User: What chemical problem does this site pose for an antibody Fv? The target is a DUF3006 domain-containing protein from unclassified Halobacteriales.

Target: MVQCWLVERDYGSRNLITLVYATPDGEREHRKEIPVTAIRNGAVTVTAAKAIDETDLTAAADPDRYRQEIERLRDEHEPDDTL

Starting heavy and light chains: VH: EVQLVESGGGLVKPGGSLKLSCAASGFTVSDYNMSWVRQTPEKRLEWVAMIFANSGRTYYPDSVKGRFTISRDNAKNTLYLQMSSLRSEDTAMYYCAREFFFIDFDYWGQGTLVTVSS VL: DIQMTQSPASQSASLGESVTITCLASQTIGKDLAWYQQKPGKSPQLLIYAASNLADGVPSRFSGSGSGTKFSFKISSLQAEDFVSYYCQQFYRLPLTFGGGTKLEIK

Reply: The site mixes acidic side chains, arginines and hydrophobic patches, so a binder must cover nonpolar surface without stranding charges. All structures and outcomes here are computed, with no experiment behind them. Numbering runs sequentially along each chain. Residues marked heavy or light are the binder's, and all others are the target's. The parent is the best design so far.

User: The first trial puts tyrosine in place of heavy Phe100, which rests against Val36, Ile39 and Arg40, and methionine in place of light Leu54, which has no steady contact. Is that beneficial?

Reply: No, it is predicted to be highly detrimental. No reliable binding arrangement emerges. The added hydroxyl may suit that largely nonpolar patch poorly, though the methionine could contribute.

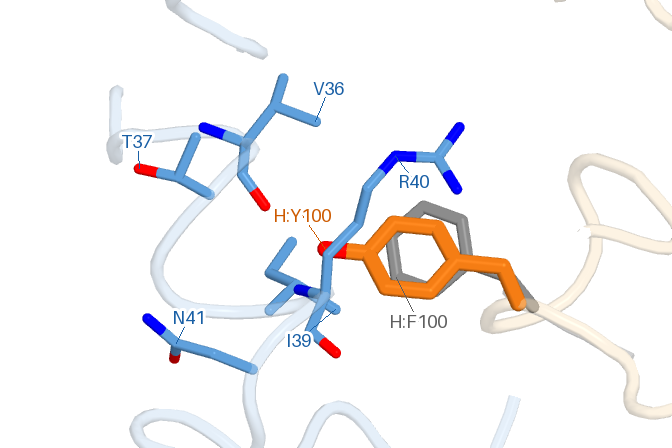
Tyrosine in place of heavy Phe100, laid onto the parent's pose near Val36, Ile39 and Arg40, with the old side chain gray, the new orange and the target's residues blue. Here and below, any dashes link polar atoms that lie close in one sampled model; some don't hold up in repeat predictions, and the text doesn't count them.

User: What about glutamate in place of both heavy Phe100 and light Asp32, which forms a salt bridge with Arg9? Does that strengthen, weaken or preserve binding?

Reply: It weakens it greatly, by this estimate, leaving the placement uncertain. Despite nearby Arg40, a carboxylate beside Val36 and Ile39 is probably costly to strip of water.

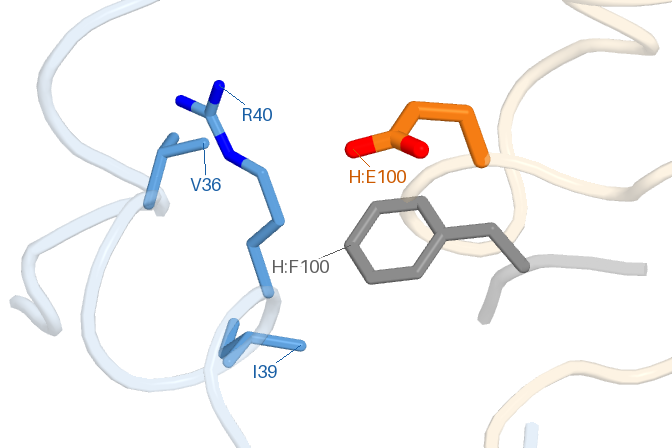
Glutamate in place of heavy Phe100, with Val36, Ile39 and Arg40.

User: Heavy Asn54 hydrogen-bonds to Asp80's backbone, while light Tyr92 hydrogen-bonds to Glu69 and Arg72 and lies against the latter. How does a variant with arginine and glutamine in their respective places stack up?

Reply: Far behind the parent in the prediction, with no dependable pose. Arginine may be too bulky, and glutamine lacks tyrosine's flat face, but their effects cannot be separated.

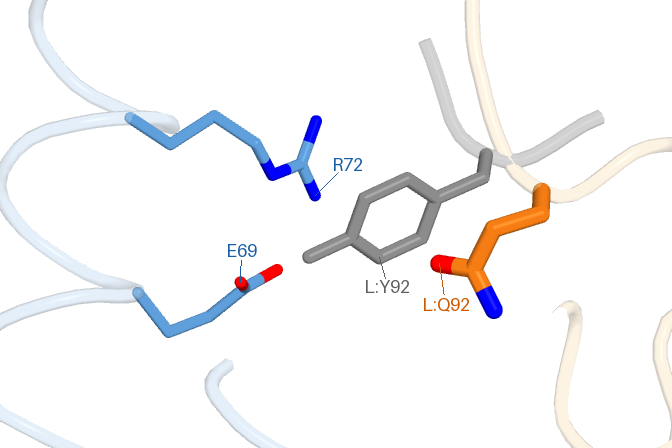
Glutamine in place of light Tyr92, with Glu69 and Arg72.

User: Heavy Phe102 touches His77 and Leu83, and its backbone bonds to Arg9. Heavy Asp104 pairs with Arg40. Should I worry about leucine and glutamate, respectively, in their places?

Reply: Yes, binding is predicted to worsen, and the docking becomes unclear. Glutamate keeps the charge, so I suspect the lost ring, though this trial cannot isolate it.

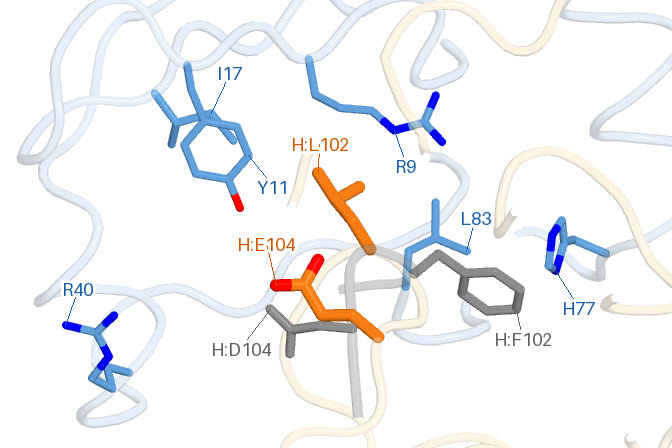
Leucine in place of heavy Phe102 and glutamate in place of heavy Asp104, with Arg9, Arg40, His77 and Leu83.

User: With phenylalanine in place of light Asn53, which grazes Tyr11, and arginine in place of light Tyr92, the partner of Glu69 and Arg72, is the complex more or less stable?

Reply: Less stable, as modelled. The phenylalanine settles against Tyr11, but the arginine loses tyrosine's hydrogen bonds and only skims Arg72, plausibly through charge repulsion. Heavy-chain contacts also shift.

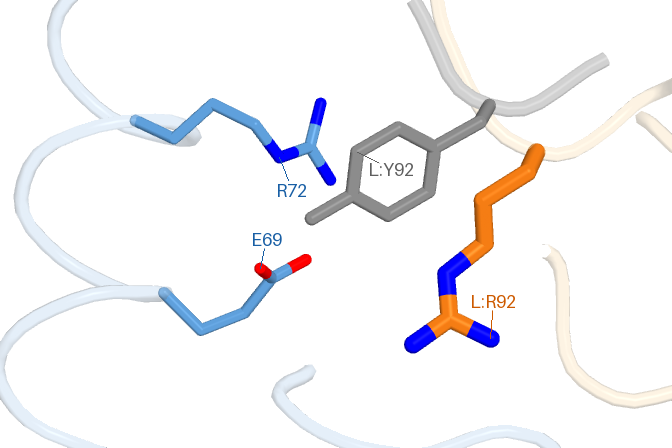
Arginine in place of light Tyr92, with Glu69 and Arg72.

User: Evaluate glutamate in place of heavy Phe100, by Val36, Ile39 and Arg40, now with isoleucine in place of light Leu94, which contacts Glu76 and bonds to it through the backbone.

Reply: A much worse predicted binder, without a trustworthy pose. Both glutamate variants at heavy 100 fare badly, suggesting that the charge is responsible.

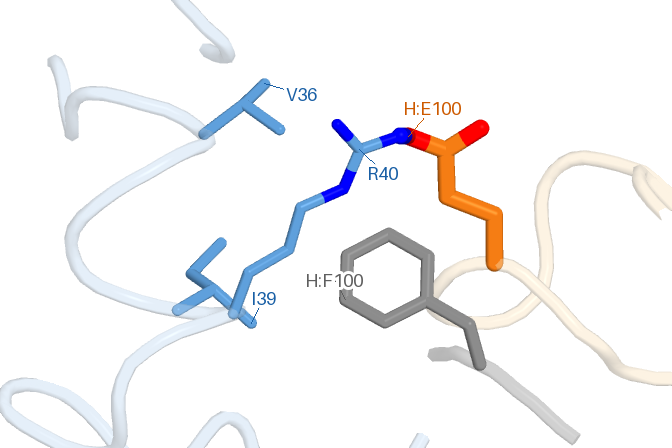
Glutamate in place of heavy Phe100, beside Val36, Ile39 and Arg40.

User: Is threonine in place of heavy Ser55, which brushes Asp81, beneficial alongside isoleucine in place of heavy Tyr59, which has no lasting contact?

Reply: Yes, it is predicted to be beneficial, and this variant becomes the parent. Threonine rests against Asp80, perhaps helped by its extra methyl group. Isoleucine makes no steady contact, though an indirect contribution is possible.

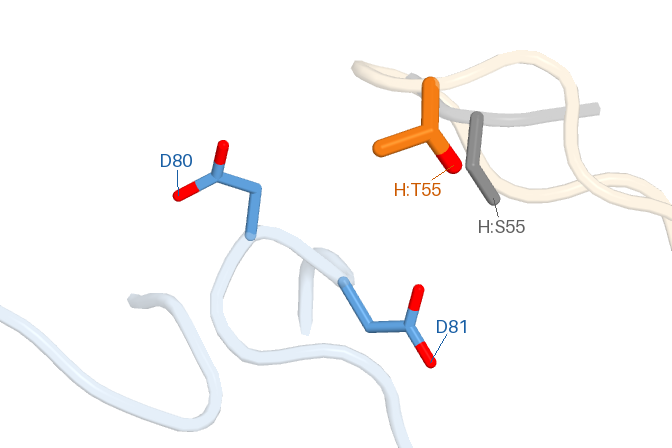
Threonine in place of heavy Ser55, with Asp80 and Asp81.

User: Heavy Arg57 now bonds to Glu76's backbone, lies against Glu78 and pairs with Asp81. What is your estimate for lysine there, plus leucine in place of heavy Phe102, by Arg9, His77 and Leu83?

Reply: Computed binding weakens sharply. Lysine keeps the polar links but loses Glu78, while leucine retains only Leu83. Broad, flat side chains may fit both positions better.

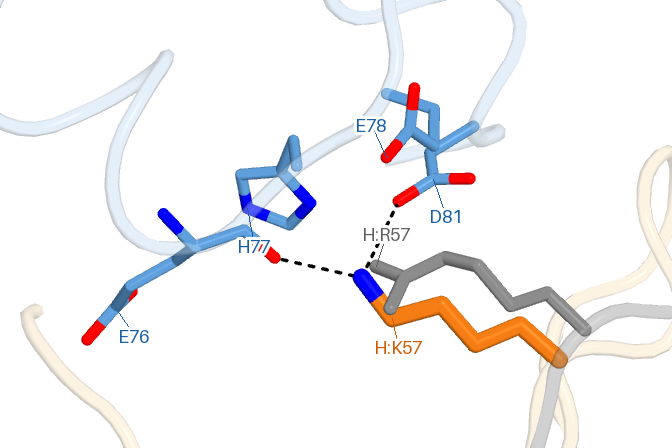
Lysine in place of heavy Arg57, with Glu76, Glu78 and Asp81.

User: How does alanine in place of heavy Arg98, which just reaches Arg40, compare when combined with leucine in place of light Tyr92, by Glu69 and Arg72?

Reply: It falls behind the parent in the prediction. Leucine, lacking a hydroxyl, only grazes those residues. Alanine makes no steady contact, and heavy Phe100 loses its packing, so the heavy loop may be disturbed too.

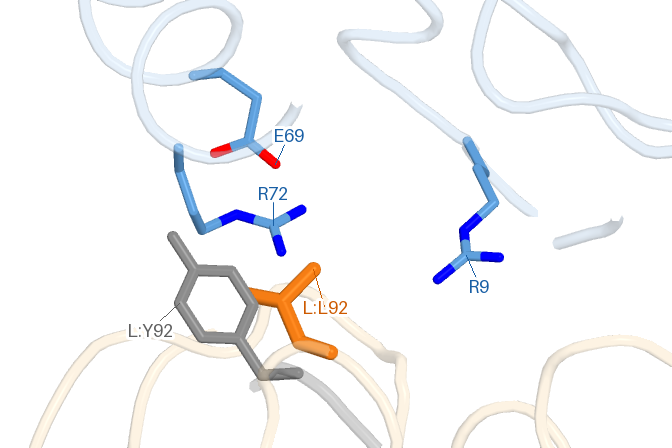
Leucine in place of light Tyr92, with Glu69 and Arg72.

User: Could serine in place of heavy Phe52, which covers His77 and Asp81, wreck binding together with leucine in place of light Asn53, at the edge of Tyr11?

Reply: Yes, predicted binding is far worse, and no convincing complex results. Serine probably leaves a gap where the ring sat, though the leucine may share responsibility.

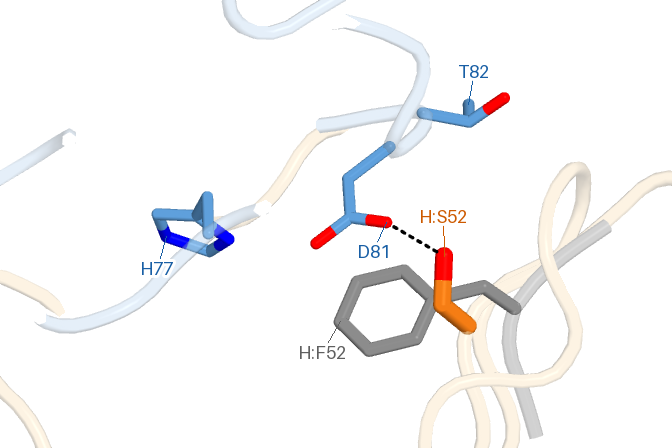
Serine in place of heavy Phe52, with His77, Asp81 and Thr82.

User: Take leucine in place of heavy Phe102, by Arg9, His77 and Leu83, and proline in place of heavy Ile103, which leans on Tyr11. More or less stable?

Reply: Less stable, by computation. Leucine shifts to Arg9 and Tyr11, proline scarcely reaches Arg9, and the backbone bonds from heavy 101 and 102 to Arg9 disappear. The loop seems to be reshaped.

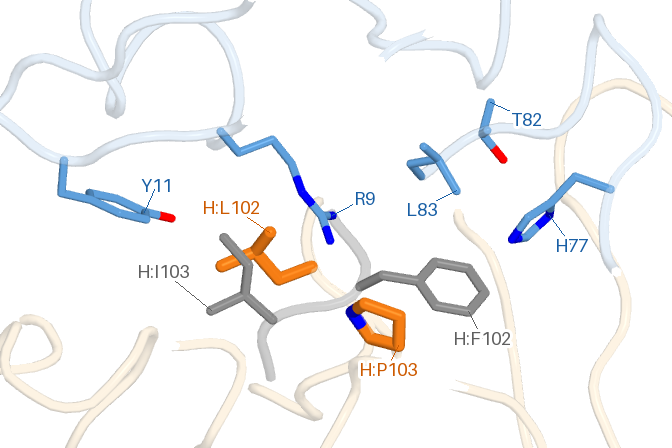
Leucine in place of heavy Phe102 and proline in place of heavy Ile103, with Arg9, Tyr11, His77 and Leu83.

User: Heavy Phe101 bonds to Arg9 through its backbone and nestles among Leu6, Ile17, Leu19, Ile39, Val46 and Leu83. Evaluate tryptophan there, with glutamine in place of heavy Phe102, its neighbor against His77 and Leu83.

Reply: A worse binder, as predicted. Tryptophan keeps most of the pocket and bonds to Leu83's backbone. Glutamine hydrogen-bonds to His77 but loses the backbone link to Arg9, making it the likelier cause.

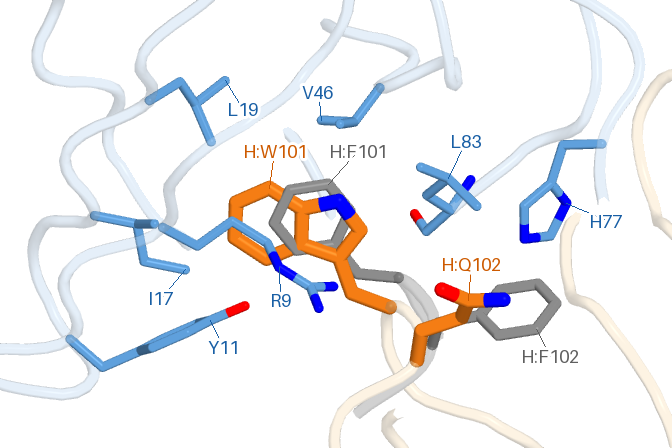
Tryptophan in place of heavy Phe101 and glutamine in place of heavy Phe102, with Arg9, Ile17, Leu19, His77 and Leu83.

User: Is it beneficial to put glutamine in place of heavy Arg57, the salt-bridge partner of Asp81, and valine in place of heavy Phe102, by His77 and Leu83?

Reply: No, it is computed to be severely detrimental, with no credible pose. Glutamine removes the charge facing an acidic loop, and valine probably fills too little space.

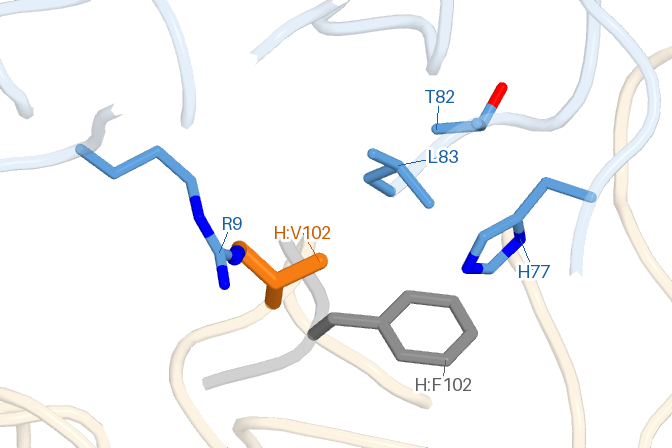
Valine in place of heavy Phe102, with Arg9, His77 and Leu83.

User: What is your estimate for serine in place of heavy Asn54, now bonded to Thr82, and glutamate in place of heavy Asp106, which pairs with Arg40?

Reply: Binding is preserved, by this estimate, and the parent stays. Serine bonds to Thr82 and Asp80's backbone, while glutamate keeps the salt bridge. Each apparently does its predecessor's job.

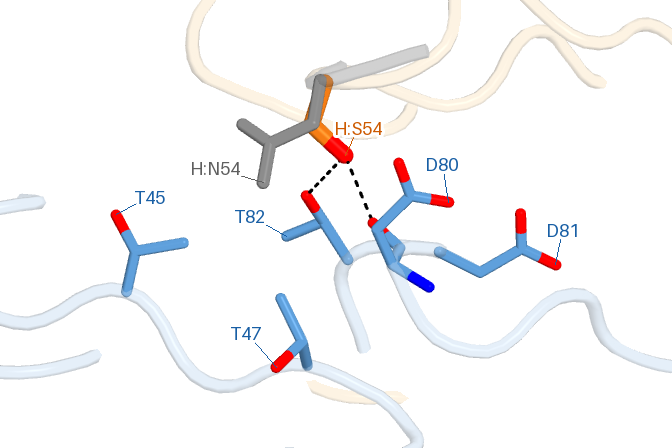
Serine in place of heavy Asn54, with Asp80 and Thr82.

User: Heavy Asp104 forms a salt bridge with Arg40, and light Arg93 does so with Asp75 and Glu76. How do serine and asparagine in their respective places stack up?

Reply: Roughly level in the prediction, so the parent stays. Those bridges vanish, though asparagine bonds to Arg72 and still touches Glu76. The lost pairs may be worth little, perhaps because water competes for them.

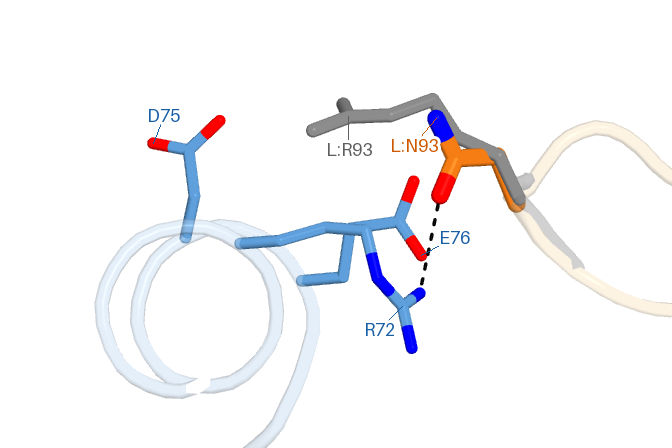
Asparagine in place of light Arg93, with Arg72, Asp75 and Glu76.

User: Should I worry about valine in place of heavy Phe100, against Val36, Ile39 and Arg40, with tyrosine in place of light Arg93, paired with Asp75 and Glu76?

Reply: No, predicted binding improves, and both substitutions are kept. Valine touches only Arg40, and tyrosine lies against Arg72. Valine keeps its position nonpolar, while tyrosine removes a positive charge near Arg72. Either might help, but the contacts alone do not explain the gain.

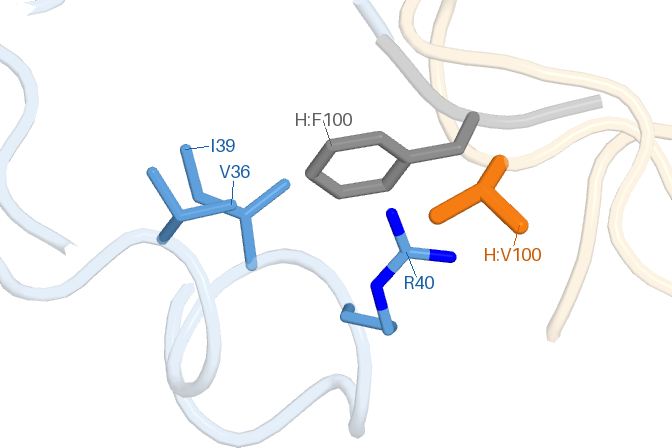
Valine in place of heavy Phe100, with Val36, Ile39 and Arg40.

User: Which design is best overall, and what does this target want?

Reply: That last variant, carrying heavy Thr55, Ile59 and Val100 and light Tyr93, is predicted to bind far better than the start, with a confidently modelled interface.

Final design: VH: EVQLVESGGGLVKPGGSLKLSCAASGFTVSDYNMSWVRQTPEKRLEWVAMIFANTGRTIYPDSVKGRFTISRDNAKNTLYLQMSSLRSEDTAMYYCAREVFFIDFDYWGQGTLVTVSS VL: DIQMTQSPASQSASLGESVTITCLASQTIGKDLAWYQQKPGKSPQLLIYAASNLADGVPSRFSGSGSGTKFSFKISSLQAEDFVSYYCQQFYYLPLTFGGGTKLEIK

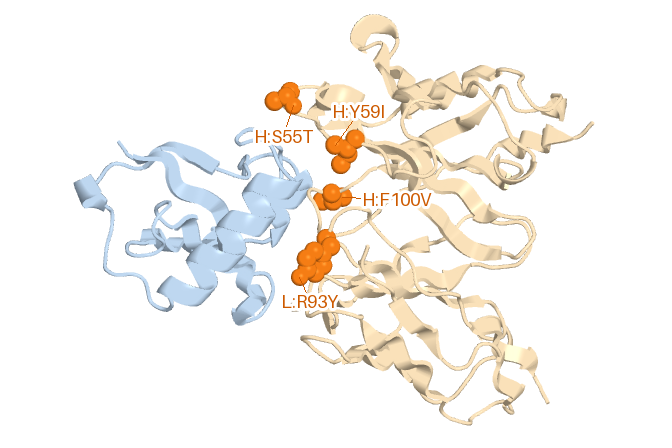
The final complex, with the target pale blue, the binder pale orange and the side chains that differ from the start as orange spheres.

Substitutions came in pairs, so advice on single positions is inferred. The predictions favor phenylalanines at heavy 101 and 102, covering Ile39, His77 and Leu83 while their backbone bonds to Arg9. They favor tyrosine at light 92 for Glu69 and Arg72. Along the acidic loop around Asp81, they favor heavy Phe52, Thr55 and Arg57, with a small polar residue at heavy 54.

Heavy 100 appears to need a nonpolar side chain, though not a ring. Light Asp32 and heavy Asp106 remain paired with Arg9 and Arg40, whereas the salt bridges from heavy 104 and light 93 look dispensable. The predictions argue against glutamate or tyrosine at heavy 100, replacing heavy Arg57, and giving up the rings at heavy 52, heavy 102 or light 92.